# Reading a minibinder's interface with a Streptomyces protein

The surface this binder covers is built around beta strands rich in valine and alanine, with a glutamine-bearing loop and a partly charged helix alongside. It belongs to our target, a pyridoxamine 5'-phosphate oxidase family protein from Streptomyces.

Target sequence: MYQNGAFRALDRQESLRLLAKAPVGRVVYTRQALPAVLPVNFSLDTDTSVLLCTSPDSDLVRAIDGGVVAFEADEFHAATRSGWSVVVTGRAAVVTDQAEHERLSRDGPTSWMPLPGAVFVRIESEIVTGRELDGARGYP

Starting minibinder, 75 residues: MSEIDKEQAGLTDKQKKVLKDIEKKGWLEYMAFREAMDNAKSKKSKAQIQKDYDKKAKELHDLYMSSLARFKAAN

This is the structural model for those sequences.
Amino acid sequence: MYQNGAFRALDRQESLRLLAKAPVGRVVYTRQALPAVLPVNFSLDTDTSVLLCTSPDSDLVRAIDGGVVAFEADEFHAATRSGWSVVVTGRAAVVTDQAEHERLSRDGPTSWMPLPGAVFVRIESEIVTGRELDGARGYP
Amino acid sequence: MSEIDKEQAGLTDKQKKVLKDIEKKGWLEYMAFREAMDNAKSKKSKAQIQKDYDKKAKELHDLYMSSLARFKAAN
Repeated sequence: MYQNGAFRALDRQESLRLLAKAPVGRVVYTRQALPAVLPVNFSLDTDTSVLLCTSPDSDLVRAIDGGVVAFEADEFHAATRSGWSVVVTGRAAVVTDQAEHERLSRDGPTSWMPLPGAVFVRIESEIVTGRELDGARGYP
Repeated sequence: MSEIDKEQAGLTDKQKKVLKDIEKKGWLEYMAFREAMDNAKSKKSKAQIQKDYDKKAKELHDLYMSSLARFKAAN
């Protein structure tokens, strides 16, 4: 057994449903050829893509260039030693369409920390993997 | 200004592309490492996969940093 029986694999639908509940995730990319992690506020769009808002000064904006990234969100409860984690892997792009950017600036940022000159990034949910930790099952 | 912009200030577009290509290789190596670890069947295999990745990541990081230093000295 690769993991000591503590984790249950989640299908795509379960994973995306859990992901939609988390307000914060992390983008994983490389910086100077090493792994880098950037915490971000995000939401799922109706097409299940991950939509996030970041500063124009963010290294993420320079790093993604239409490439593939990983995005992770989780929720764990220490008292019950239970929770879940979901990773989305897919192509990421800065939102450059002016009409879409204006819409996201007006409607999207109210649930986010809106920033003047904010940059929006869309990550396609091409590969979604989820895991659930059940404290009753995996820890005596 | 991003930290990447500050770091690469004064570099030509060709020099920036060299650094970007090294970054792309780093990402590909990291993703291959993650996939290999997910598929590994033993602690021994995982240890070897980790060791191979650590070596490749260090080589690419050193290449990035030495390339950057060389480009800055030339400009």

The binder's helix 1 meets target R31, D59 and R62. Helix 2 crosses the strands around target V28, T30 and V68, and helix 3 reaches target Q32 and L34.

Every structure and outcome here is computed by a model, not measured in an assay. We compare each mutant with the reference, meaning the best design so far. All mutations are in the binder.

## K20->E/E23->Y/M37->F/K46->R

Which way does affinity move with K20->E/E23->Y/M37->F/K46->R?

Prediction: Sharply downward.

In the reference, K20 forms a salt bridge with target D65 and E23 hydrogen-bonds to target T30, Q32 and A33, while M37 and K46 make no lasting contact. The mutant cannot be placed reliably. Charge repulsion at 20 or crowding at 23 could be responsible, but we cannot separate the mutations.

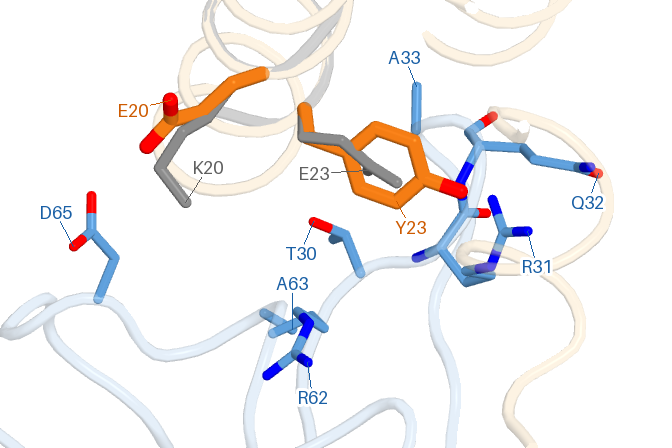
E23->Y and K20->E overlaid on the reference pose near target T30, Q32 and D65, with old side chains gray, new ones orange and target residues blue. Each close-up shows one of several predicted models, with close polar atoms joined by dashes; the description keeps to bonds found in a majority of the models.

## E23->N

Is binding diminished in the E23->N mutant?

Prediction: No, it is enhanced.

Asparagine, in helix 2, keeps the hydrogen bonds to the backbone of target Q32 and A33, and rests against target T30 where glutamate leaned on R31 and Q32. A shorter, neutral side chain may fit this loop more comfortably, even though binder W27 loses some packing and Y64 loses its hydrogen bond to target R31. This mutant becomes the reference.

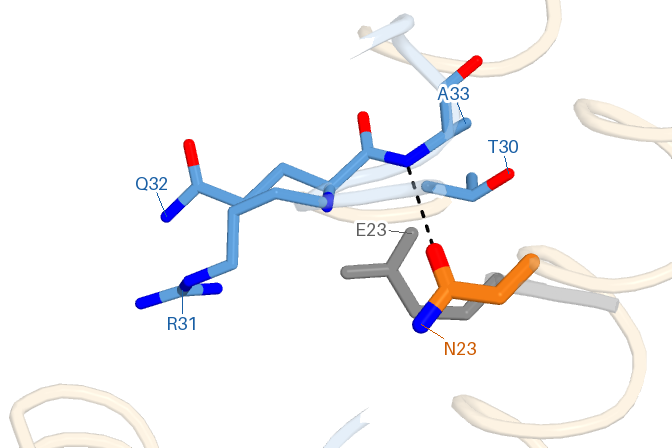
E23->N beside target T30, R31, Q32 and A33.

## I4->K

How would you rate I4->K: helps, hurts or neutral?

Prediction: It hurts badly.

From helix 1, I4 nestles among target R31, D59, R62 and A63. With lysine, no dependable complex emerges. The likely problem is trading a branched, nonpolar side chain for a positive charge close to the target's arginines.

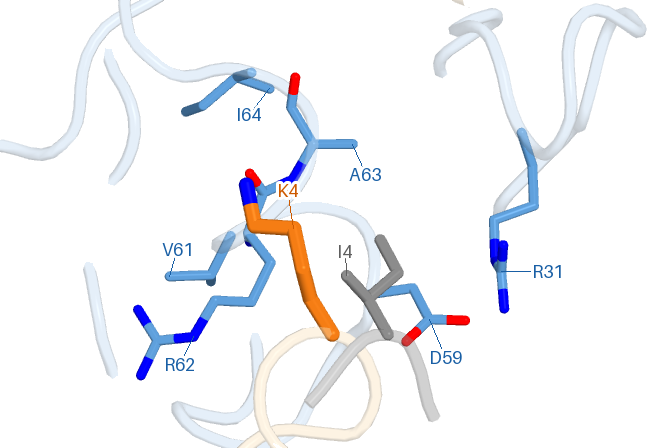
I4->K overlaid on the reference pose near target R31, D59, R62 and A63.

## W27->L

Does W27->L weaken the interaction?

Prediction: No, the interaction tightens.

W27 in helix 2 lies against target V28, V68, V69 and A70. Leucine keeps the valines and exchanges target A70 for Y29. Binder K20 now reaches target G66 and G67, while I4 lets go of target D59. Perhaps the smaller hydrophobic side chain lets the helix settle better onto the strands. We carry L27 forward alongside N23.

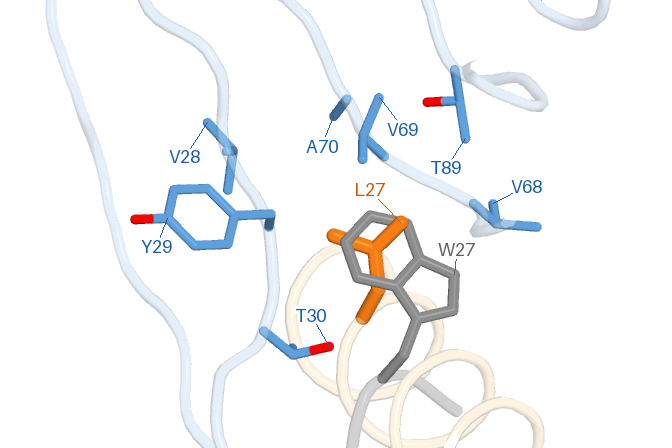
W27->L among target V28, Y29, V68, V69 and A70.

## S2->L/E3->A/L27->K/A57->P

Does S2->L/E3->A/L27->K/A57->P bind more tightly than the reference?

Prediction: No, far less tightly.

In the reference, S2 touches target R62, L27 covers the target's valines, and E3 and A57 make only glancing contact. The mutant's position is uncertain. Lysine would bring charge to a nonpolar patch, and proline could disrupt helix 3, but neither is tested alone.

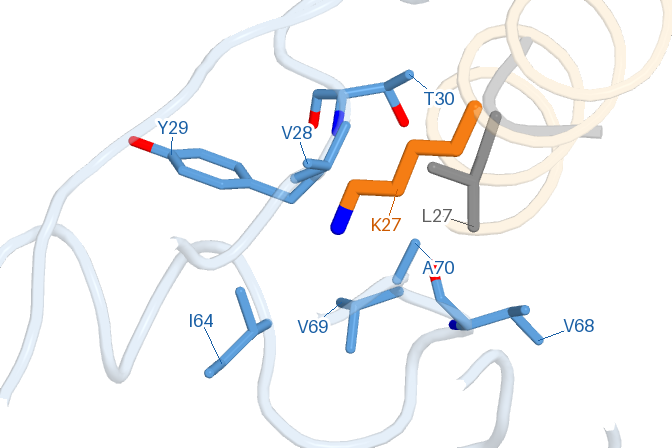
L27->K overlaid on the reference pose near target V28, V68 and V69.

## G26->Y

Where does G26->Y take the affinity?

Prediction: Steeply downward.

G26 in helix 2 only grazes target T30 and A33, yet the tyrosine mutant finds no convincing placement. Little contact need not mean spare room: glycine probably permits a close approach that an aromatic ring blocks.

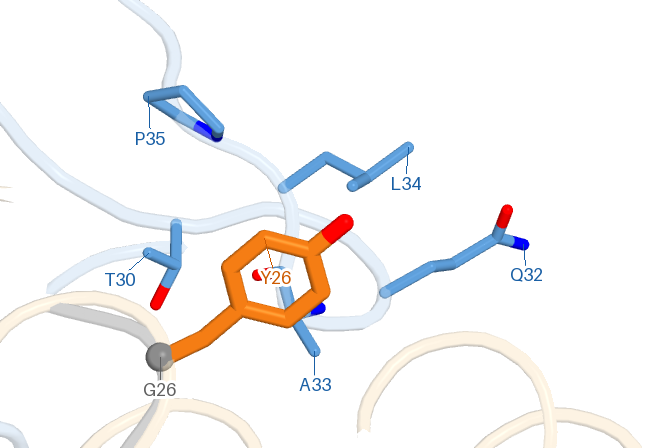
G26->Y overlaid on the reference pose near target T30 and A33.

## M65->L

Is binding diminished with M65->L?

Prediction: No, it is essentially undiminished.

M65 in helix 3 rests against target Q32, which leucine hardly reaches, and binder S2 picks up contact with target D59. The methionine's packing seems to contribute little. The reference keeps M65.

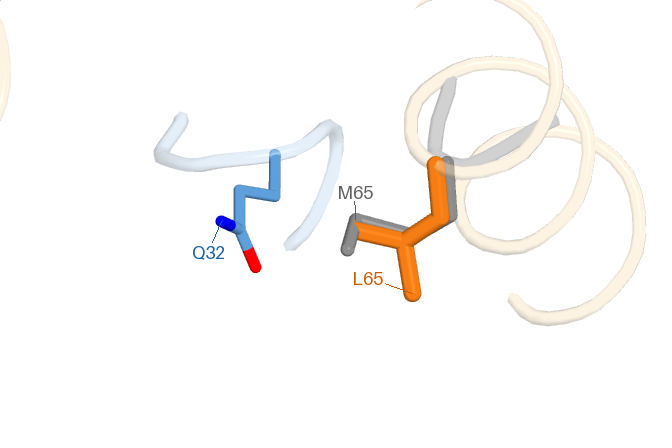
M65->L beside target Q32.

## K20->L/K24->L/L27->V/M31->D

Does K20->L/K24->L/L27->V/M31->D help, hurt or make no difference?

Prediction: It hurts greatly.

These positions line helix 2: K20 meets target D65 through G67, K24 meets target V68, L27 covers the valine patch, and M31 touches target A70. The model cannot dock the mutant with confidence. A lost hydrogen bond at 20, shorter reach at 27 and an acid against a nonpolar surface are all possible causes.

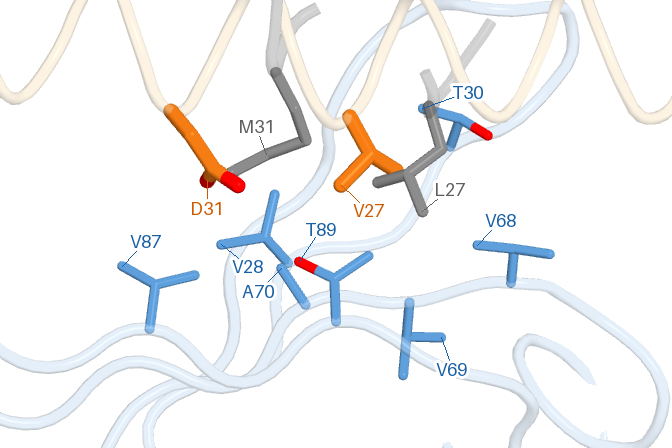
L27->V and M31->D near target V28, V68, V69 and A70.

## D38->T

Does D38->T weaken the interaction?

Prediction: No, it is essentially unaffected.

D38 in helix 2 forms a salt bridge with target R131. Threonine keeps the contact but gives up the charge pairing, which suggests that this bridge is dispensable. The reference is unchanged.

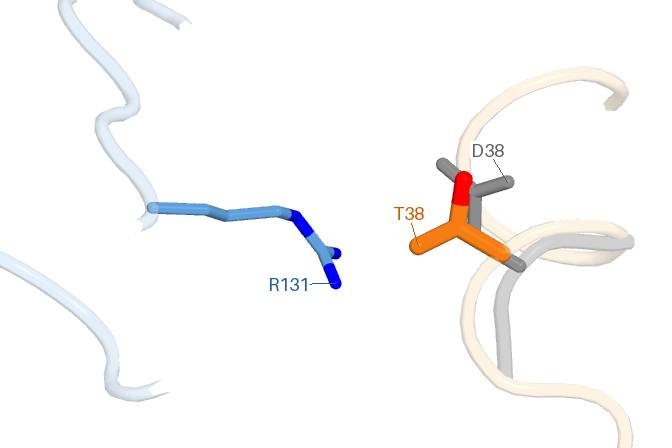
D38->T beside target R131.

## L60->V

Does the L60->V mutant hold the target more tightly?

Prediction: No, about as tightly.

L60 in helix 3 brushes target A33. Valine makes fuller contact there, but binder N23 loses its hydrogen bond to the backbone of target Q32. These changes may cancel, or both may be minor. L60 stays.

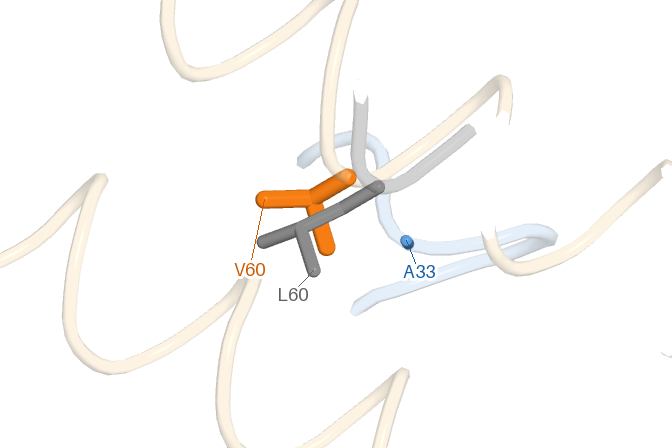
L60->V beside target A33.

## S2->N/G26->N/H61->N/M65->E

In which direction does affinity move with S2->N/G26->N/H61->N/M65->E?

Prediction: Far downward.

In the reference, H61 hydrogen-bonds to the backbone of target Q32 and touches target L34, while M65 meets target Q32 and S2 meets target R62. No trustworthy arrangement emerges for the mutant. Crowding at 26 would agree with the tyrosine result, though disturbing helix 3 could matter as much.

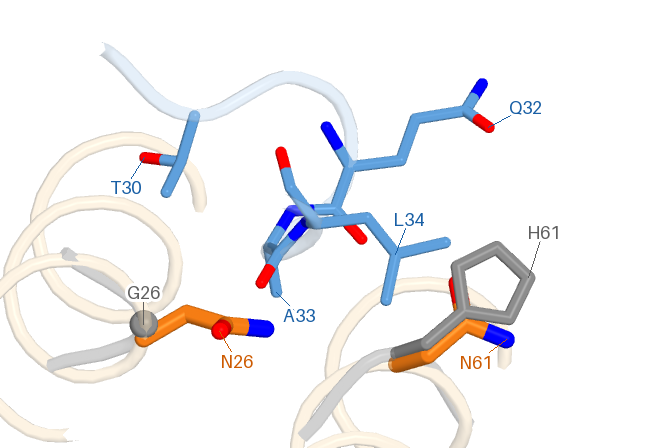
H61->N and G26->N overlaid on the reference pose near target T30, Q32, A33 and L34.

## Y53->F

Is binding reduced in the Y53->F mutant?

Prediction: No, it holds about steady.

Either ring, projecting from helix 3, just skims target P35. The tyrosine's hydroxyl apparently adds little at this edge of the interface. We keep Y53.

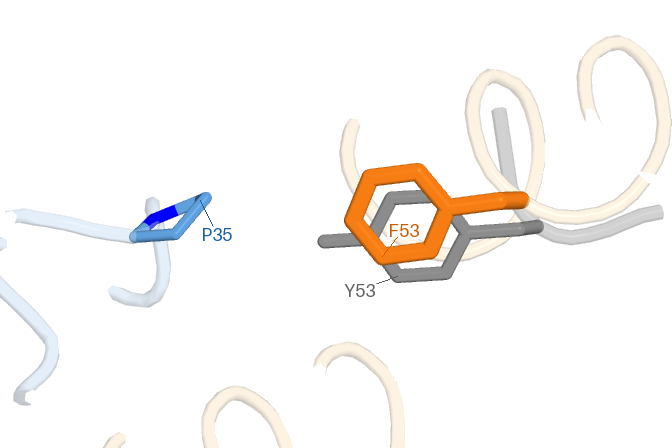
Y53->F beside target P35.

## L27->E

What is your rating for L27->E: helpful, harmful or neutral?

Prediction: Very harmful.

Glutamate gives up leucine's contacts with target V28, Y29 and V69. The binder shifts, and E27 lies against target T30, G67 and V68, hydrogen-bonding to that valine's backbone. This bond presumably cannot repay the lost hydrophobic packing and the cost of taking a charged group out of water.

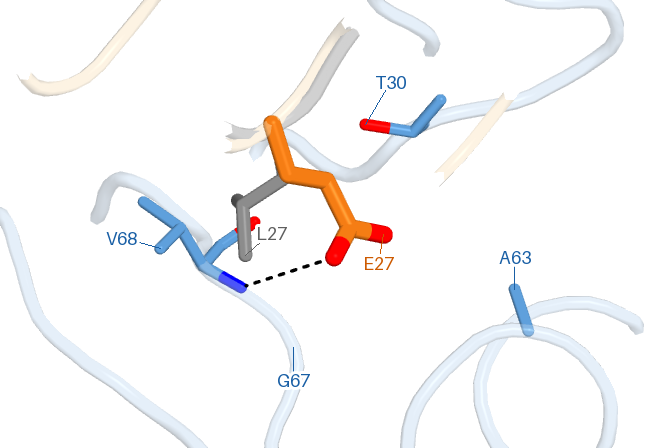
L27->E near target T30, G67 and V68, with the reference binder overlaid on the mutant's pose.

## K20->Y/I22->V/N23->E/K46->I

Does K20->Y/I22->V/N23->E/K46->I weaken the interaction?

Prediction: Yes, it weakens it greatly.

Y20 hydrogen-bonds to the target backbone at G66 instead of D65, V22 still grazes target A33, and position 46 stays out of contact. E23 adds a salt bridge with target R31, while binder K24 loses target V68. These plentiful contacts do not explain so large a drop. The return to glutamate is a suspect, given the earlier E23->N result, but is not isolated here.

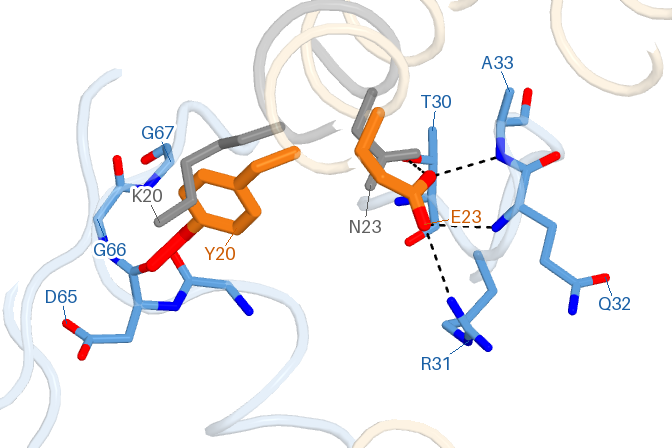
N23->E and K20->Y near target T30, R31, Q32, D65 and G66.

## L27->F

Does L27->F give tighter binding than the reference?

Prediction: No, binding is looser.

Phenylalanine contacts target V68, V69 and A70, much as tryptophan does, but misses target V28 and Y29. Binder K20 also loses its packing against target G66 and G67. Hydrophobicity alone seems insufficient, with leucine's shape suiting this patch better than either aromatic ring.

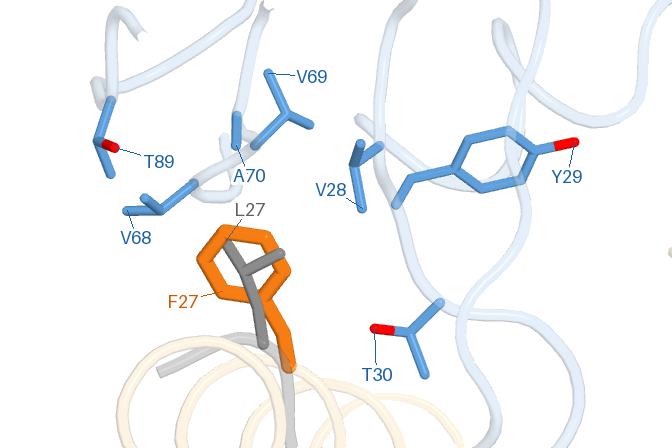
L27->F among target V28, Y29, V68, V69 and A70.

## A9->L/K24->N/F33->K/D38->N

Which way does affinity go with A9->L/K24->N/F33->K/D38->N?

Prediction: Upward.

Where K24 simply touches target V68, N24 also hydrogen-bonds to its backbone and reaches target G67. N38 replaces the salt bridge to target R131 with a hydrogen bond. Positions 9 and 33 make no lasting contact before or after. The new backbone bond is an appealing explanation, but no single mutation can take the credit. All four enter the reference.

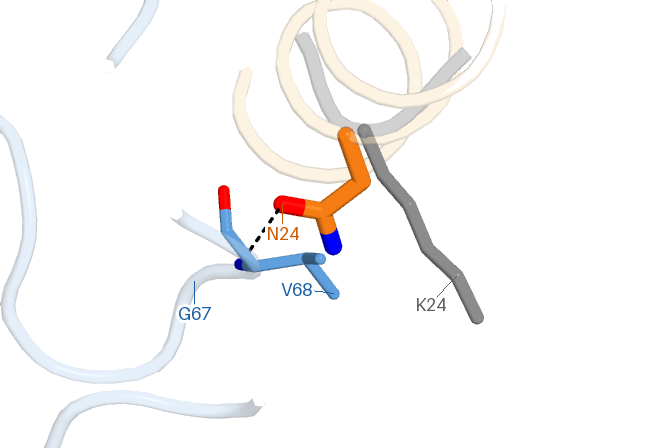
K24->N beside target G67 and V68.

## N39->F/K46->H/L60->I/Y64->L

Is binding diminished with N39->F/K46->H/L60->I/Y64->L?

Prediction: Yes, severely.

In the reference, N39 and K46 have no steady partner on the target, L60 brushes target A33, and Y64 leans on target Q32. The mutant has no well-defined placement. Losing the tyrosine or altering the packing between helices might matter, but the contacts leave the cause open.

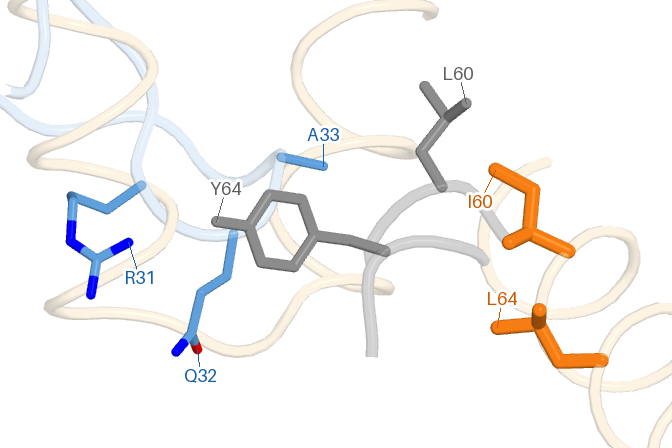
Y64->L and L60->I overlaid on the reference pose near target R31, Q32 and A33.

## L60->Y

Would you say L60->Y helps, hurts or is neutral?

Prediction: Neutral.

Tyrosine, like leucine, scarcely meets target A33, although binder L27 gains contact with target T30. Together with the valine result, this suggests that position 60 tolerates a range of sizes. The reference retains leucine.

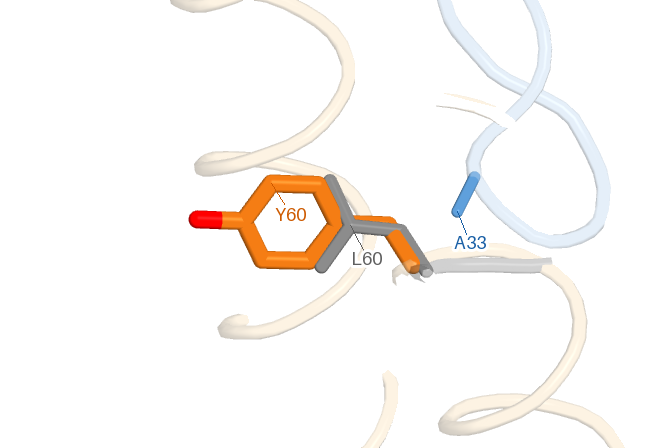
L60->Y beside target A33.

## N23->Q

Does N23->Q weaken the interaction?

Prediction: Yes, it does.

Glutamine keeps the hydrogen bond from its own backbone to target T30, but loses asparagine's packing there and its bonds to the backbone of target Q32 and A33. The amide group is the same, so the extra methylene probably carries it out of position.

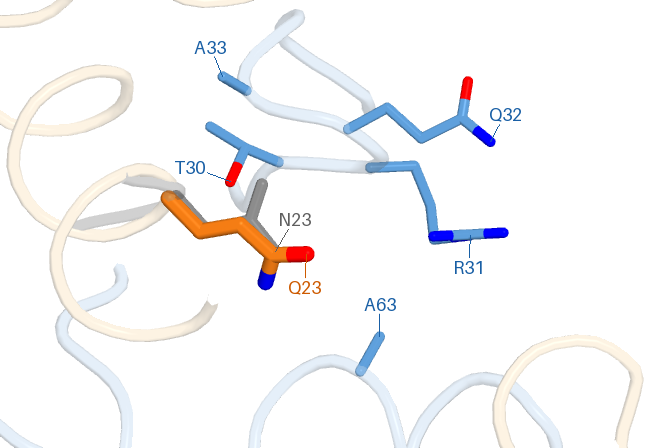
N23->Q beside target T30, R31, Q32 and A33.

## What does this target want from a binder?

The best design carries A9->L/E23->N/K24->N/W27->L/F33->K/D38->N. It is predicted to bind far better than the starting design, and its interface is modelled with confidence.

Final sequence: MSEIDKEQLGLTDKQKKVLKDINNKGLLEYMAKREAMNNAKSKKSKAQIQKDYDKKAKELHDLYMSSLARFKAAN

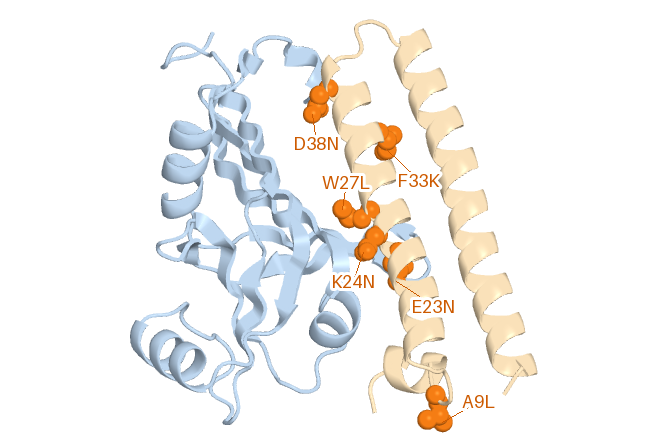
The whole final complex, with the target pale blue, the binder pale orange and side chains that differ from the start as orange spheres.

The predictions favor a helix 2 that combines hydrophobic packing with hydrogen bonds to the target's backbone. At binder position 27, they prefer leucine against target V28, Y29, V68 and V69, over aromatic rings and especially over glutamate. At 23, they prefer asparagine to the longer glutamate or glutamine for engaging the target's Q32 and A33 loop. They also favor keeping glycine at 26 and, in helix 1, nonpolar isoleucine at 4.

Around these positions, binder K20, N24 and H61 bond to the target backbone at D65, V68 and Q32, respectively. Binder Y30 and M31 extend the nonpolar contact, Y64 rests on target Q32, and binder D5 and E7 pair with target R62 and R31. None of these is tested alone, so their individual worth is less certain.

Binder positions 38, 53, 60 and 65 accept the single mutations tried with little predicted change. What the predictions warn against most strongly is charge on the valine patch, lysine at 4 beside the target's arginines, and bulk at 26.